# Reworking a nanobody against an HpaII family restriction endonuclease, one mutant at a time

Target, an HpaII family restriction endonuclease from Sphingobacteriaceae (possibly just one domain of it): MYIFVTMLQGLKALYIVIRNGEAICFETNLRAFVRKFEEIEGESRNFDFFYRKFKRERLFKLTLSGKEYTFQKLL
Starting binder, a 115-residue nanobody: EVQLVESGGGLVQAGESLRLSCAASGSIANALFLGWYRQPPGKQREGVAAIIGSRYIMYAESVKGRFAISKANAKNTVYLQMNSLRPEDTAVYYCKVAFIGSEYWGQGTQVTVSS

Modelled complex:
């Protein structure tokens, strides 16, 4: 098990992408989240897509490179 | 639907310890997020500690090194061990459990730390 400590204080949101029941990455800032996910999935959408999508839905799915990802905004 | 019940709060002196428990009415083994929040008097609710997925733990900077979050899947229970308590830790403490597509909050337990 790999454990690390990060700061929760003052958080407005936690952005998570899940695949096969496992959190692939997460960030507390949407721009940072999009950049981190782009490093993992080359077929990712841009920041504007995620910004508008998360304004309407706290949970959604995308199929990218034949893989299904679930995105969830917490907090 | 999952119901969450916090317990273990109370009145203690600064420097003492408390252990909070959050008992869930269903399995937490597949939870995406297990966390503790607190609401100090007259302030907004703030995050304290969280387990994300099965392997990531986060703490608020103000509690790092003093508090420890853990879980027991067999008991469907999340814990918060609070050591070296300070008056500023006084708050109502809430647990939160999130799954894909659903979130649940407990009703809260009061922790009061006197000088």
């Amino acid at each position: 098990m790999y454990i690390f400590v990060t700061m929760l204080q003052g958080l407005k949101a936690l952005y998570i992408v899940i695949r096969n029941g496992e959190a692939i990455c997460f960030e507390t800032n949407l721009r940072a989240f999009v950049r981190k996910f782009e490093e993992i999935e080359g077929e990712s959408r841009n920041f504007d897509f995620f910004y508008r999508k998360f304004k309407r839905e706290r949970l959604f799915k995308l199929t990218l490179s034949g893989k299904e990802y679930t995105f969830q905004k917490l907090l | 639907e999952v119901q969450l019940v916090e317990s273990g709060g109370g009145l203690v002196q600064a420097g003492e310890s408390l252990r909070l428990s959050c008992a869930a009415s269903g399995s937490i083994a597949n939870a995406l997020f297990l966390g503790w929040y607190r609401q100090p008097p007259g302030k907004q609710r703030e995050g304290v500690a969280a387990i994300i997925g099965s392997r990531y733990i986060m703490y608020a900077e103000s509690v790092k090194g003093r508090f420890a979050i853990s879980k027991a899947n067999a008991k469907n229970t999340v814990y918060l061990q609070m050591n070296s308590l300070r008056p500023e830790d006084t708050a109502v403490y809430y647990c939160k459990v999130a799954f894909i597509g659903s979130e649940y909050w407990g009703q809260g337990t009061q922790v009061t730390v006197s000088s």

Restriction endonucleases are bacterial enzymes that cut DNA at specific sequences. Every structure and every outcome below comes out of a computer model, and nobody has tested any of it at the bench.

The site is mostly greasy. The target's N-terminal loop, M1 to L11, runs alongside strands that show L14, I16, I18, F26 and L74. Polar features are sparse: E22, R58 and Q72. The starting nanobody lays CDR2 along the loop, while CDR1 and CDR3 cover the strands. Residues are numbered sequentially along each chain. Each mutant is built on the running best and replaces it only if predicted to bind better.

## 1. Positions 32, 99 and 100

The substitutions are L to Q at position 32 (CDR1), plus F to I at position 99 and I to F at position 100 (both CDR3). L32 rests on the target's I16 and I18, F99 uses its backbone to hydrogen-bond Q72, and I100 lightly touches I18, L59, T70 and Q72.

Regarding the target, this triple mutant is predicted to be a worse binder than the running best, which stays. The model finds no placement it trusts, so there are no new contacts to read. One likely factor is glutamine's polar side chain facing two isoleucines.

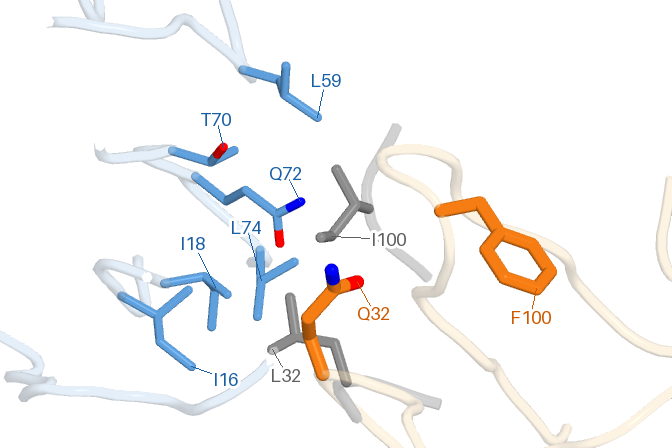
L to Q at position 32 and I to F at position 100, with the old side chains in gray, the new ones in orange and target residues including I16, I18 and L74 in blue. The close-ups each come from a single predicted structure, whose polar contacts are dashed; the description keeps to bonds found in a majority of the models.

## 2. Position 32

Here the only substitution is L to D at position 32, the CDR1 residue that sits against the target's I16 and I18.

My guess, going by the prediction, is that L to D at position 32 weakens binding. The running best is kept. Again the model can't settle the complex. Aspartate brings a negative charge to a purely aliphatic patch, which probably costs more than it returns.

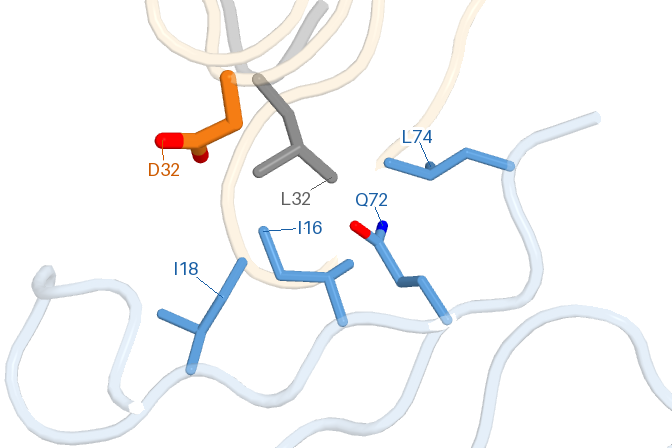
L to D at position 32, near the target's I16, I18, Q72 and L74.

## 3. Positions 55, 57 and 103

The substitutions are R to I at position 55 and I to Y at position 57, both in CDR2, and E to L at position 103 in CDR3. R55 covers the target's M1 and forms a salt bridge with E22, I57 sits on I3, and E103 forms a salt bridge with R58.

These three together may render the binder, relative to the running best, less potent at binding the target, by the model's reckoning. The running best is unchanged. No reliable pose emerges. Isoleucine at 55 would leave the target's E22 without its opposite charge, a plausible part of the loss.

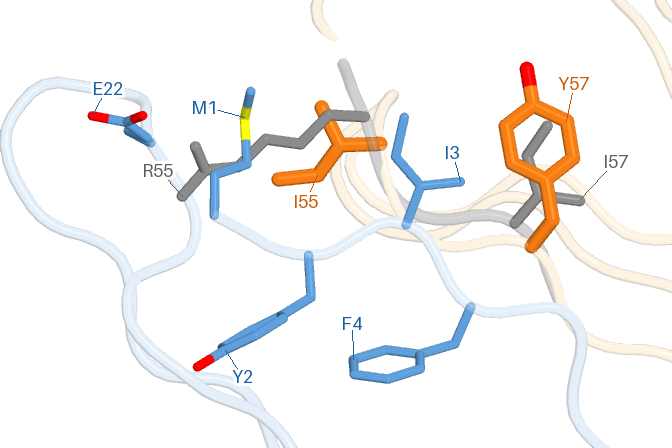
I to Y at position 57 and R to I at position 55, near the target's M1, Y2, I3, F4 and E22.

## 4. Positions 32, 55 and 100

This mutant combines L to Y at position 32, R to E at position 55 and I to V at position 100. The old residues touch the target's I16 and I18 (L32), M1 and E22 (R55), and, only lightly, I18, L59, T70 and Q72 (I100).

Regarding the target, the combined variant is a worse predicted binder than the running best, which carries on. The interface is left unresolved. Glutamate at 55 would set a negative charge near the target's own E22, so repulsion is a reasonable suspect.

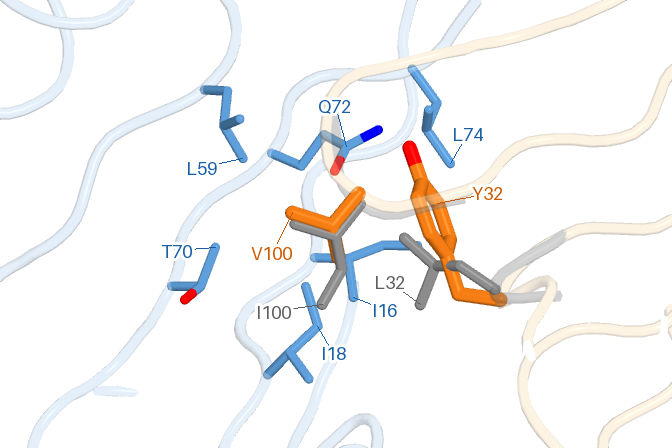
L to Y at position 32 and I to V at position 100, laid onto the earlier design's pose, near target residues including I16, I18 and L74.

## 5. Positions 32, 52 and 59

The substitutions are L to Y at position 32, I to G at position 52 and Y to R at position 59. L32 sits on the target's I16 and I18, and I52 on L14 and F26. Y59 covers V5 and pairs backbone to backbone with T6 and L8.

My guess is that this trio leaves predicted binding about unchanged, so the running best stays. Y32 now leans on the target's I18 and G21, G52 only grazes F26, and R59 pairs through its backbone with V5 and M7. G101 loses its backbone hydrogen bond to Q72. The surviving backbone pairing may help offset the lost side-chain contact.

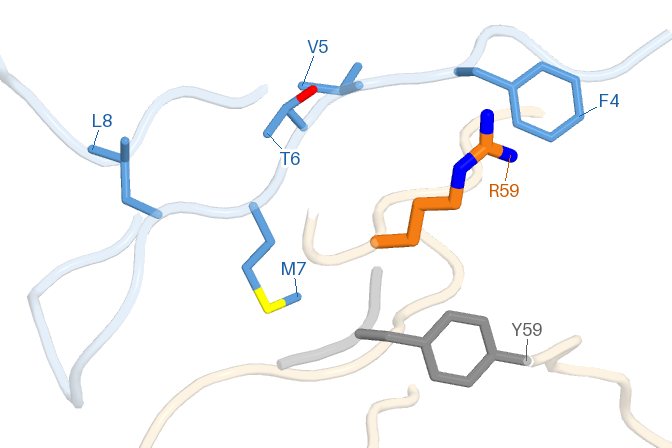
Y to R at position 59, beside the target's F4, V5, T6, M7 and L8.

## 6. Position 101

The lone substitution is G to M at position 101 in CDR3, where the glycine's backbone hydrogen-bonds the target's Q72.

G to M at position 101 may render the binder, relative to the running best, less potent at binding the target, as computed. The running best holds. The model offers no dependable pose. Methionine adds bulk where glycine has no side chain at all, and that may crowd the approach to Q72.

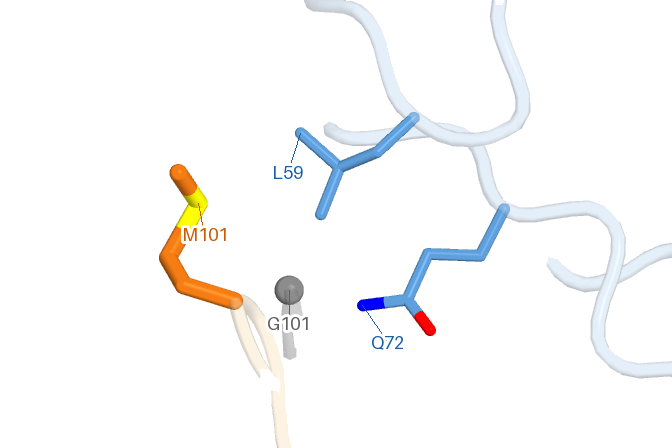
G to M at position 101, near the target's L59 and Q72.

## 7. Position 103

The substitution is E to S at position 103 in CDR3, which removes the binder's half of the salt bridge with the target's R58.

Regarding the target, the E to S variant is predicted to be about as good a binder as the running best, which is retained. S103 makes no lasting contact, and Y59 drops its backbone pairing with L8. The salt bridge probably contributes little overall, as an exposed charge pair often does.

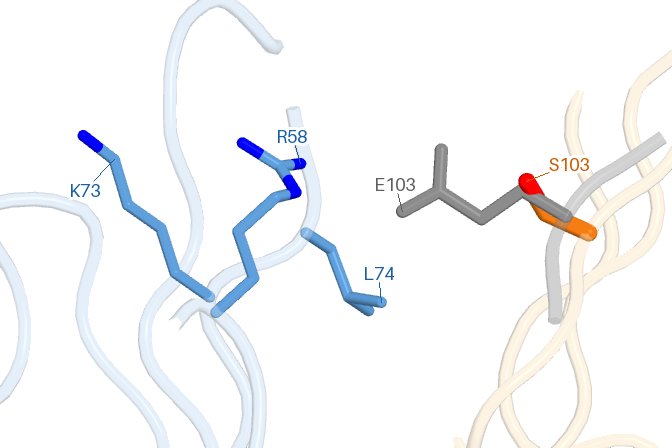
E to S at position 103, near the target's R58, K73 and L74.

## 8. Positions 33, 57 and 101

The substitutions are F to I at position 33 (CDR1), I to S at position 57 (CDR2) and G to P at position 101 (CDR3). F33 lies against the target's L14 and L74, I57 against I3, and G101 bonds Q72 through its backbone.

My guess is that this set weakens binding, as the model predicts. It is not carried forward. No pose can be read with confidence. Proline is far stiffer than glycine, which may upset the loop at 101, though the three changes can't be separated.

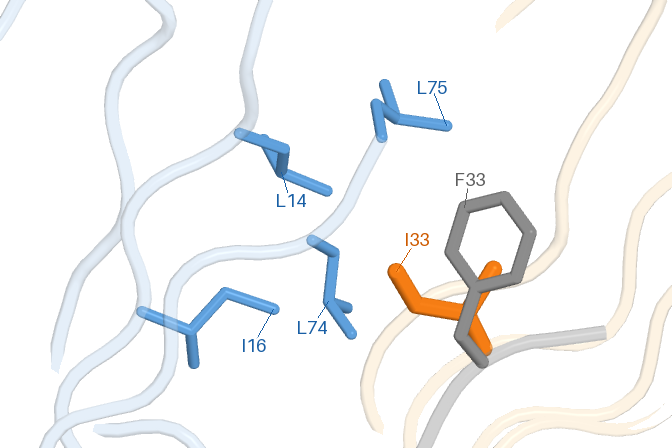
F to I at position 33, laid onto the earlier design's pose, near the target's L14, I16, L74 and L75.

## 9. Positions 33, 54 and 56

This mutant carries F to V at position 33, S to M at position 54 and Y to I at position 56. F33 sits on the target's L14 and L74, S54 brushes M1, and Y56 covers F4 and F26.

These substitutions may render the binder, relative to the running best, about equally potent at binding the target, in the model's view. The running best remains. The whole pose shifts: V33 and L32 rest on the target's L74, V33 and I52 meet L75, and K96 hydrogen-bonds the backbone of L74. M54 and I56 hold nothing steadily. The new greasy contacts may make up for the old ones.

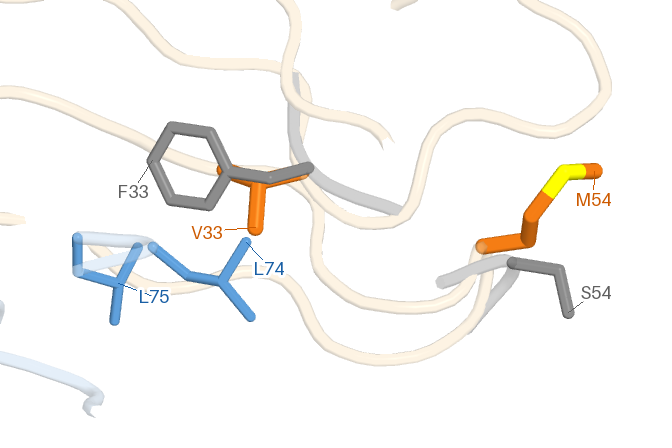
F to V at position 33 and S to M at position 54, with the old binder laid onto the new pose, near the target's L74 and L75.

## 10. Positions 56, 99 and 101

The substitutions are Y to S at position 56, F to P at position 99 and G to L at position 101. Y56 covers the target's F4 and F26, while F99 and G101 both reach Q72 with backbone hydrogen bonds.

Regarding the target, this variant is a worse predicted binder than the running best, so it is dropped. The model commits to no pose. Proline at 99 and a bulkier residue at 101 both alter the stretch that holds Q72, a likely but unproven cause.

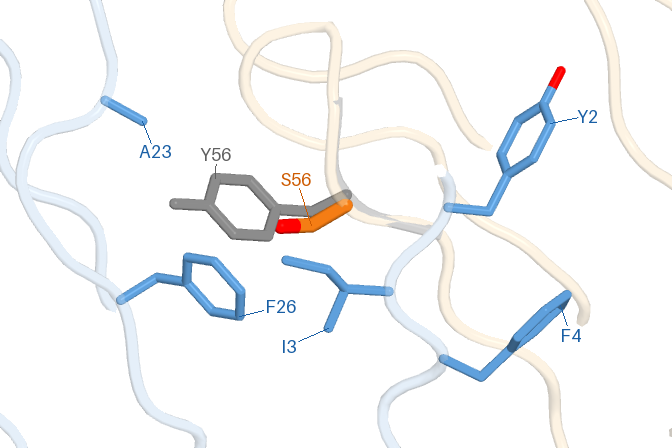
Y to S at position 56, near the target's Y2, I3, F4, A23 and F26.

## 11. Positions 52, 54 and 56

All three substitutions fall in CDR2: I to L at position 52, S to Y at position 54 and Y to Q at position 56. I52 rests on the target's L14 and F26, S54 brushes M1, and Y56 covers F4 and F26.

My guess is that the combination weakens predicted binding. The running best survives. Its contacts can't be trusted enough to describe. Glutamine gives up the aromatic ring that faces two target phenylalanines, which may be part of it.

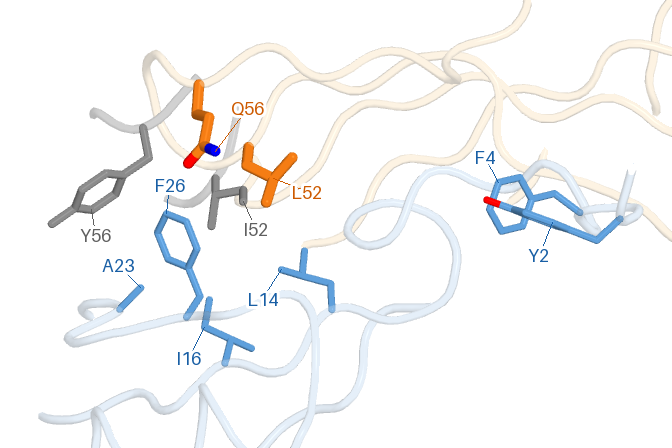
I to L at position 52 and Y to Q at position 56, near target residues including F4, L14 and F26.

## 12. Position 55

The substitution is R to K at position 55 in CDR2. The arginine covers the target's M1 and forms a salt bridge with E22.

R to K at position 55 may render the binder, relative to the running best, about equally potent at binding the target, by prediction. The running best is kept. K55 lightly touches the target's M1, Y2, I3 and F4, and the salt bridge is gone. Keeping a positive charge near E22 may be enough here.

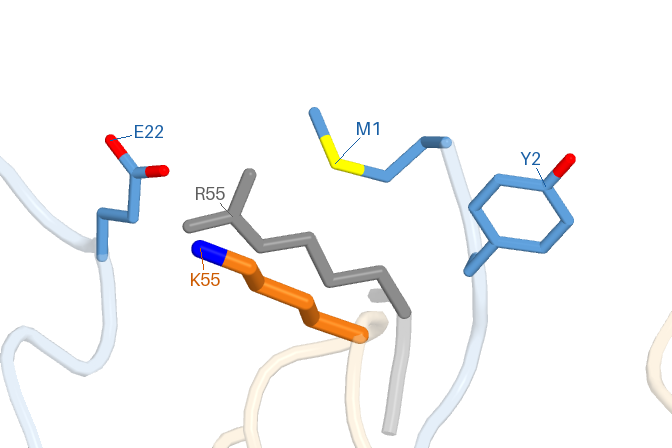
R to K at position 55, near the target's M1, Y2 and E22.

## 13. Position 52

The substitution is I to K at position 52, the CDR2 residue set against the target's L14 and F26.

Regarding the target, the I to K variant is predicted to be a worse binder than the running best, which stands. The pose is too uncertain to interpret. A charged lysine is a poor match for leucine and phenylalanine.

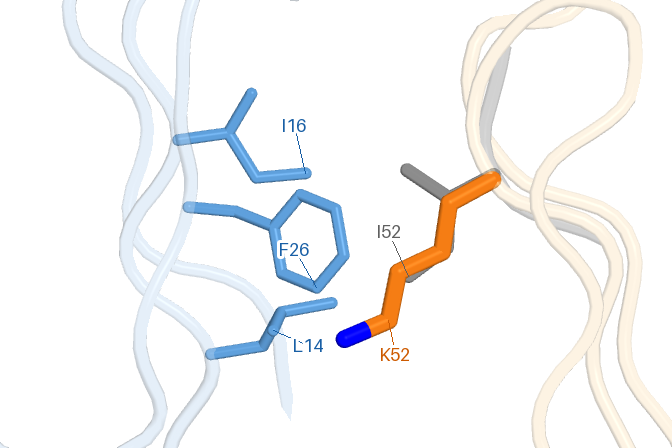
I to K at position 52, laid onto the earlier design's pose, near the target's L14, I16 and F26.

## 14. Positions 58, 59 and 96

The substitutions are M to Y at position 58 and Y to L at position 59, both in CDR2, and K to Y at position 96 in CDR3. M58 sits on the target's T6 and L8. Y59 covers V5 and pairs through its backbone with T6 and L8. K96 only grazes L75.

My guess is that this trio strengthens binding, and by a large predicted margin. It becomes the new running best. Y58 covers the target's L8 and L11, L59 meets F4, and Y96 both rests on L75 and hydrogen-bonds its backbone. Y37 also reaches L11. Tyrosine can offer a greasy ring and a polar hydroxyl together, which suits this edge, though credit can't be divided among the three.

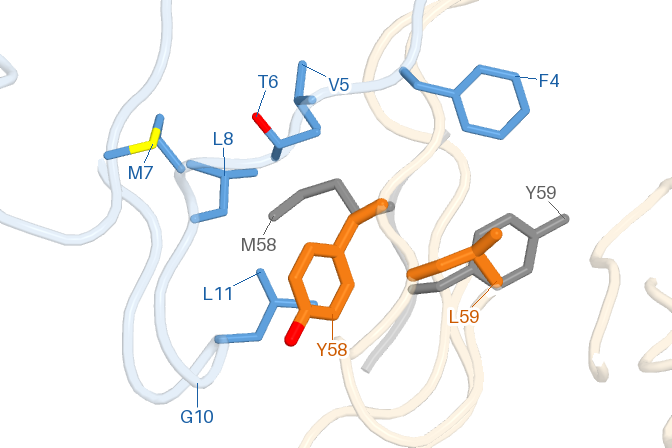
M to Y at position 58 and Y to L at position 59, near target residues including F4, V5, L8 and L11.

## 15. Position 32

The substitution is L to I at position 32. In the new running best, L32 rests on the target's I18.

L to I at position 32 may render the binder, relative to the running best, more potent at binding the target, as modelled. It is carried forward. I32 touches the target's L74 as well as I18, and I100 now meets I18 too. Isoleucine keeps the greasy character but has a different shape, which may fit better.

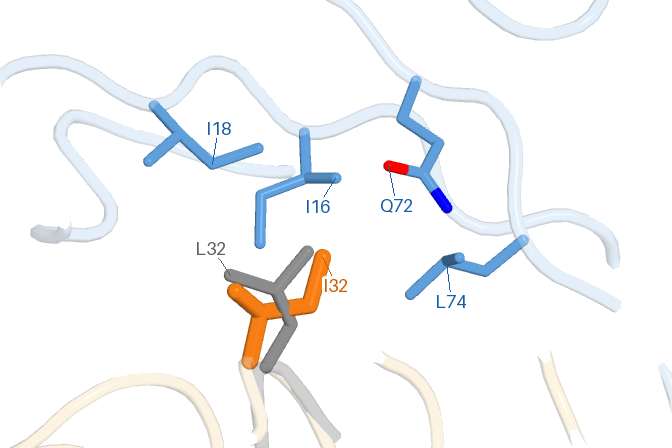
L to I at position 32, near the target's I16, I18, Q72 and L74.

## 16. Positions 32, 51 and 53

The substitutions are I to V at position 32, I to R at position 51 and G to I at position 53. I32 rests on the target's I18 and L74, I51 brushes Y2, and G53 brushes A23.

Regarding the target, this variant is predicted to be a far worse binder than the running best, which stays. Yet R51 covers and hydrogen-bonds the target's Y2, I53 sits on A23 and F26, and V32 moves to I16. F33 loses L74 and S54 loses its hydrogen bond to E22. The contacts alone don't account for so large a drop.

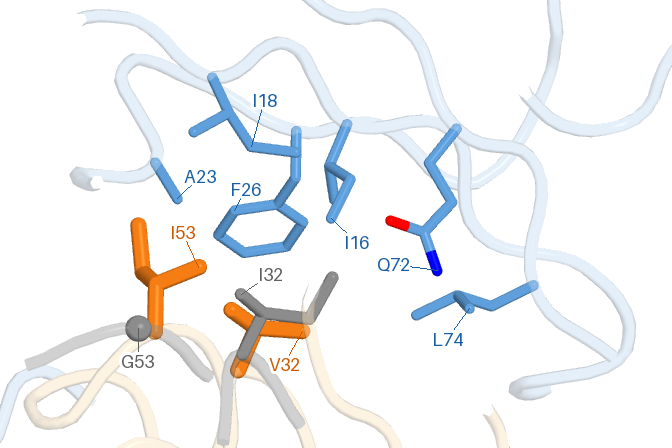
I to V at position 32 and G to I at position 53, near target residues including I16, I18, A23 and F26.

## 17. Position 52

The substitution is I to S at position 52, which in the running best sits on the target's L8 and F26.

My guess is that I to S at position 52 weakens binding, and severely, by prediction. The running best is retained. S52 keeps F26 but loses L8, F33 trades L74 for F26, and I57 drops its backbone pairing with V5. A small polar serine probably fills this greasy spot poorly.

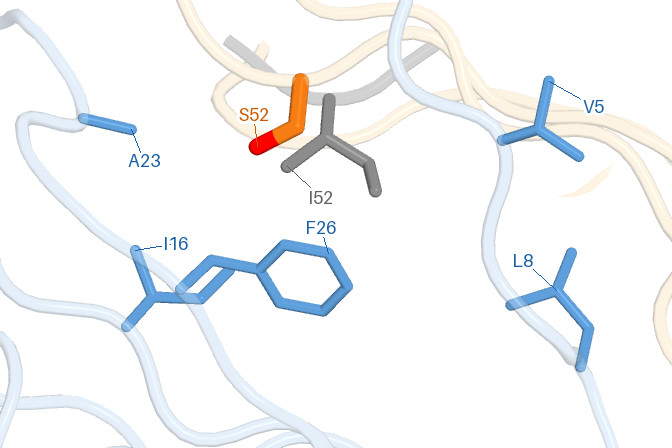
I to S at position 52, near the target's V5, L8, I16, A23 and F26.

## 18. Positions 30, 56 and 57

The substitutions are N to S at position 30 (CDR1), with Y to F at position 56 and I to L at position 57 (CDR2). N30 has no lasting contact. Y56 covers the target's I3 and F26, while I57 sits on Y2 and F4 and pairs through its backbone with I3 and V5.

These changes may render the binder, relative to the running best, more potent at binding the target, the model suggests. They become the new running best. F56 and L57 keep the same partners, S30 still touches nothing steadily, and L59 loses F4. The contacts don't explain the gain.

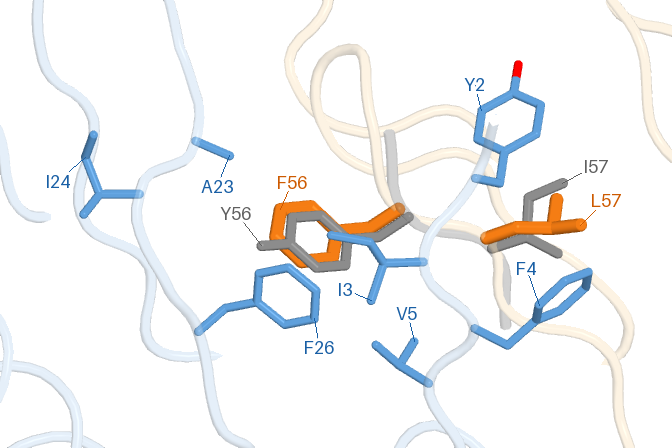
I to L at position 57 and Y to F at position 56, near target residues including Y2, I3, F4 and F26.

## 19. Positions 58, 59 and 96

The substitutions are Y to K at position 58, L to I at position 59 and Y to E at position 96. Y58 covers the target's V5, T6 and L8 and hydrogen-bonds the backbone of Q9. L59 brushes F4 and V5, and Y96 both covers L75 and hydrogen-bonds its backbone.

Regarding the target, this variant is a far worse predicted binder than the running best, which is kept. K58 moves to F26, I59 holds nothing, and E96 only skims L75. F33 loses L8, Y37 loses L11, and G47 loses its backbone pairing with Q9. Swapping two aromatic residues for charged ones is the likeliest culprit.

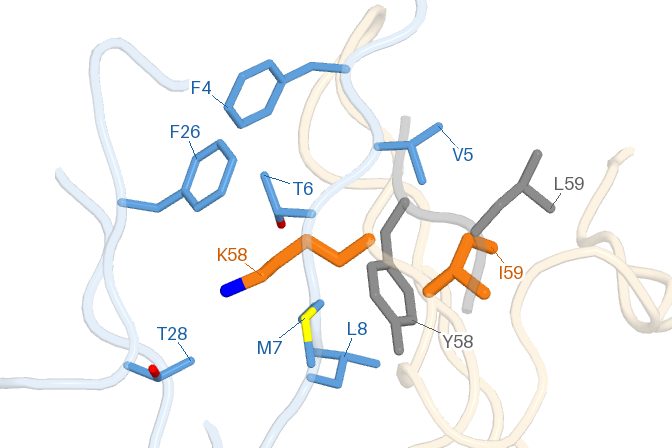
Y to K at position 58 and L to I at position 59, near target residues including V5, L8 and F26.

## What this target wants from a binder

The overall best is the mutant from section 18, predicted to bind far better than the start: EVQLVESGGGLVQAGESLRLSCAASGSIASAIFLGWYRQPPGKQREGVAAIIGSRFLYLAESVKGRFAISKANAKNTVYLQMNSLRPEDTAVYYCYVAFIGSEYWGQGTQVTVSS

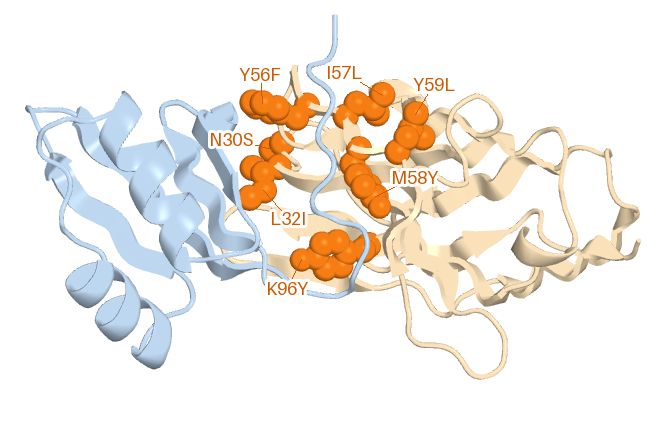
The whole final complex, with the target in pale blue, the binder in pale orange and the side chains that differ from the start as orange spheres.

The predictions favor a greasy, partly aromatic surface with a few well-placed polar contacts. Position 32 wants an aliphatic side chain against the target's I18. Isoleucine beats leucine there on its own, and aspartate alone does harm. Position 52 favors isoleucine over lysine or serine, though glycine came out even in company, so that rule isn't absolute.

Tyrosines at 58 and 96 look valuable for covering the target's L8 and L75 while hydrogen-bonding the backbone of Q9 and L75. They always changed together with position 59, so their separate worth is unknown. Phenylalanine at 56 and leucine at 57 suit the loop around I3 and F4, again only as part of a set.

Glycine at 101 is best left alone: methionine by itself hurts, and proline and leucine appear only in weaker sets. The salt bridges look less critical, since lysine at 55 and serine at 103 each leave predicted binding about level. Still, avoid a negative charge at 55, near E22, and be wary of new charges in the greasy patches.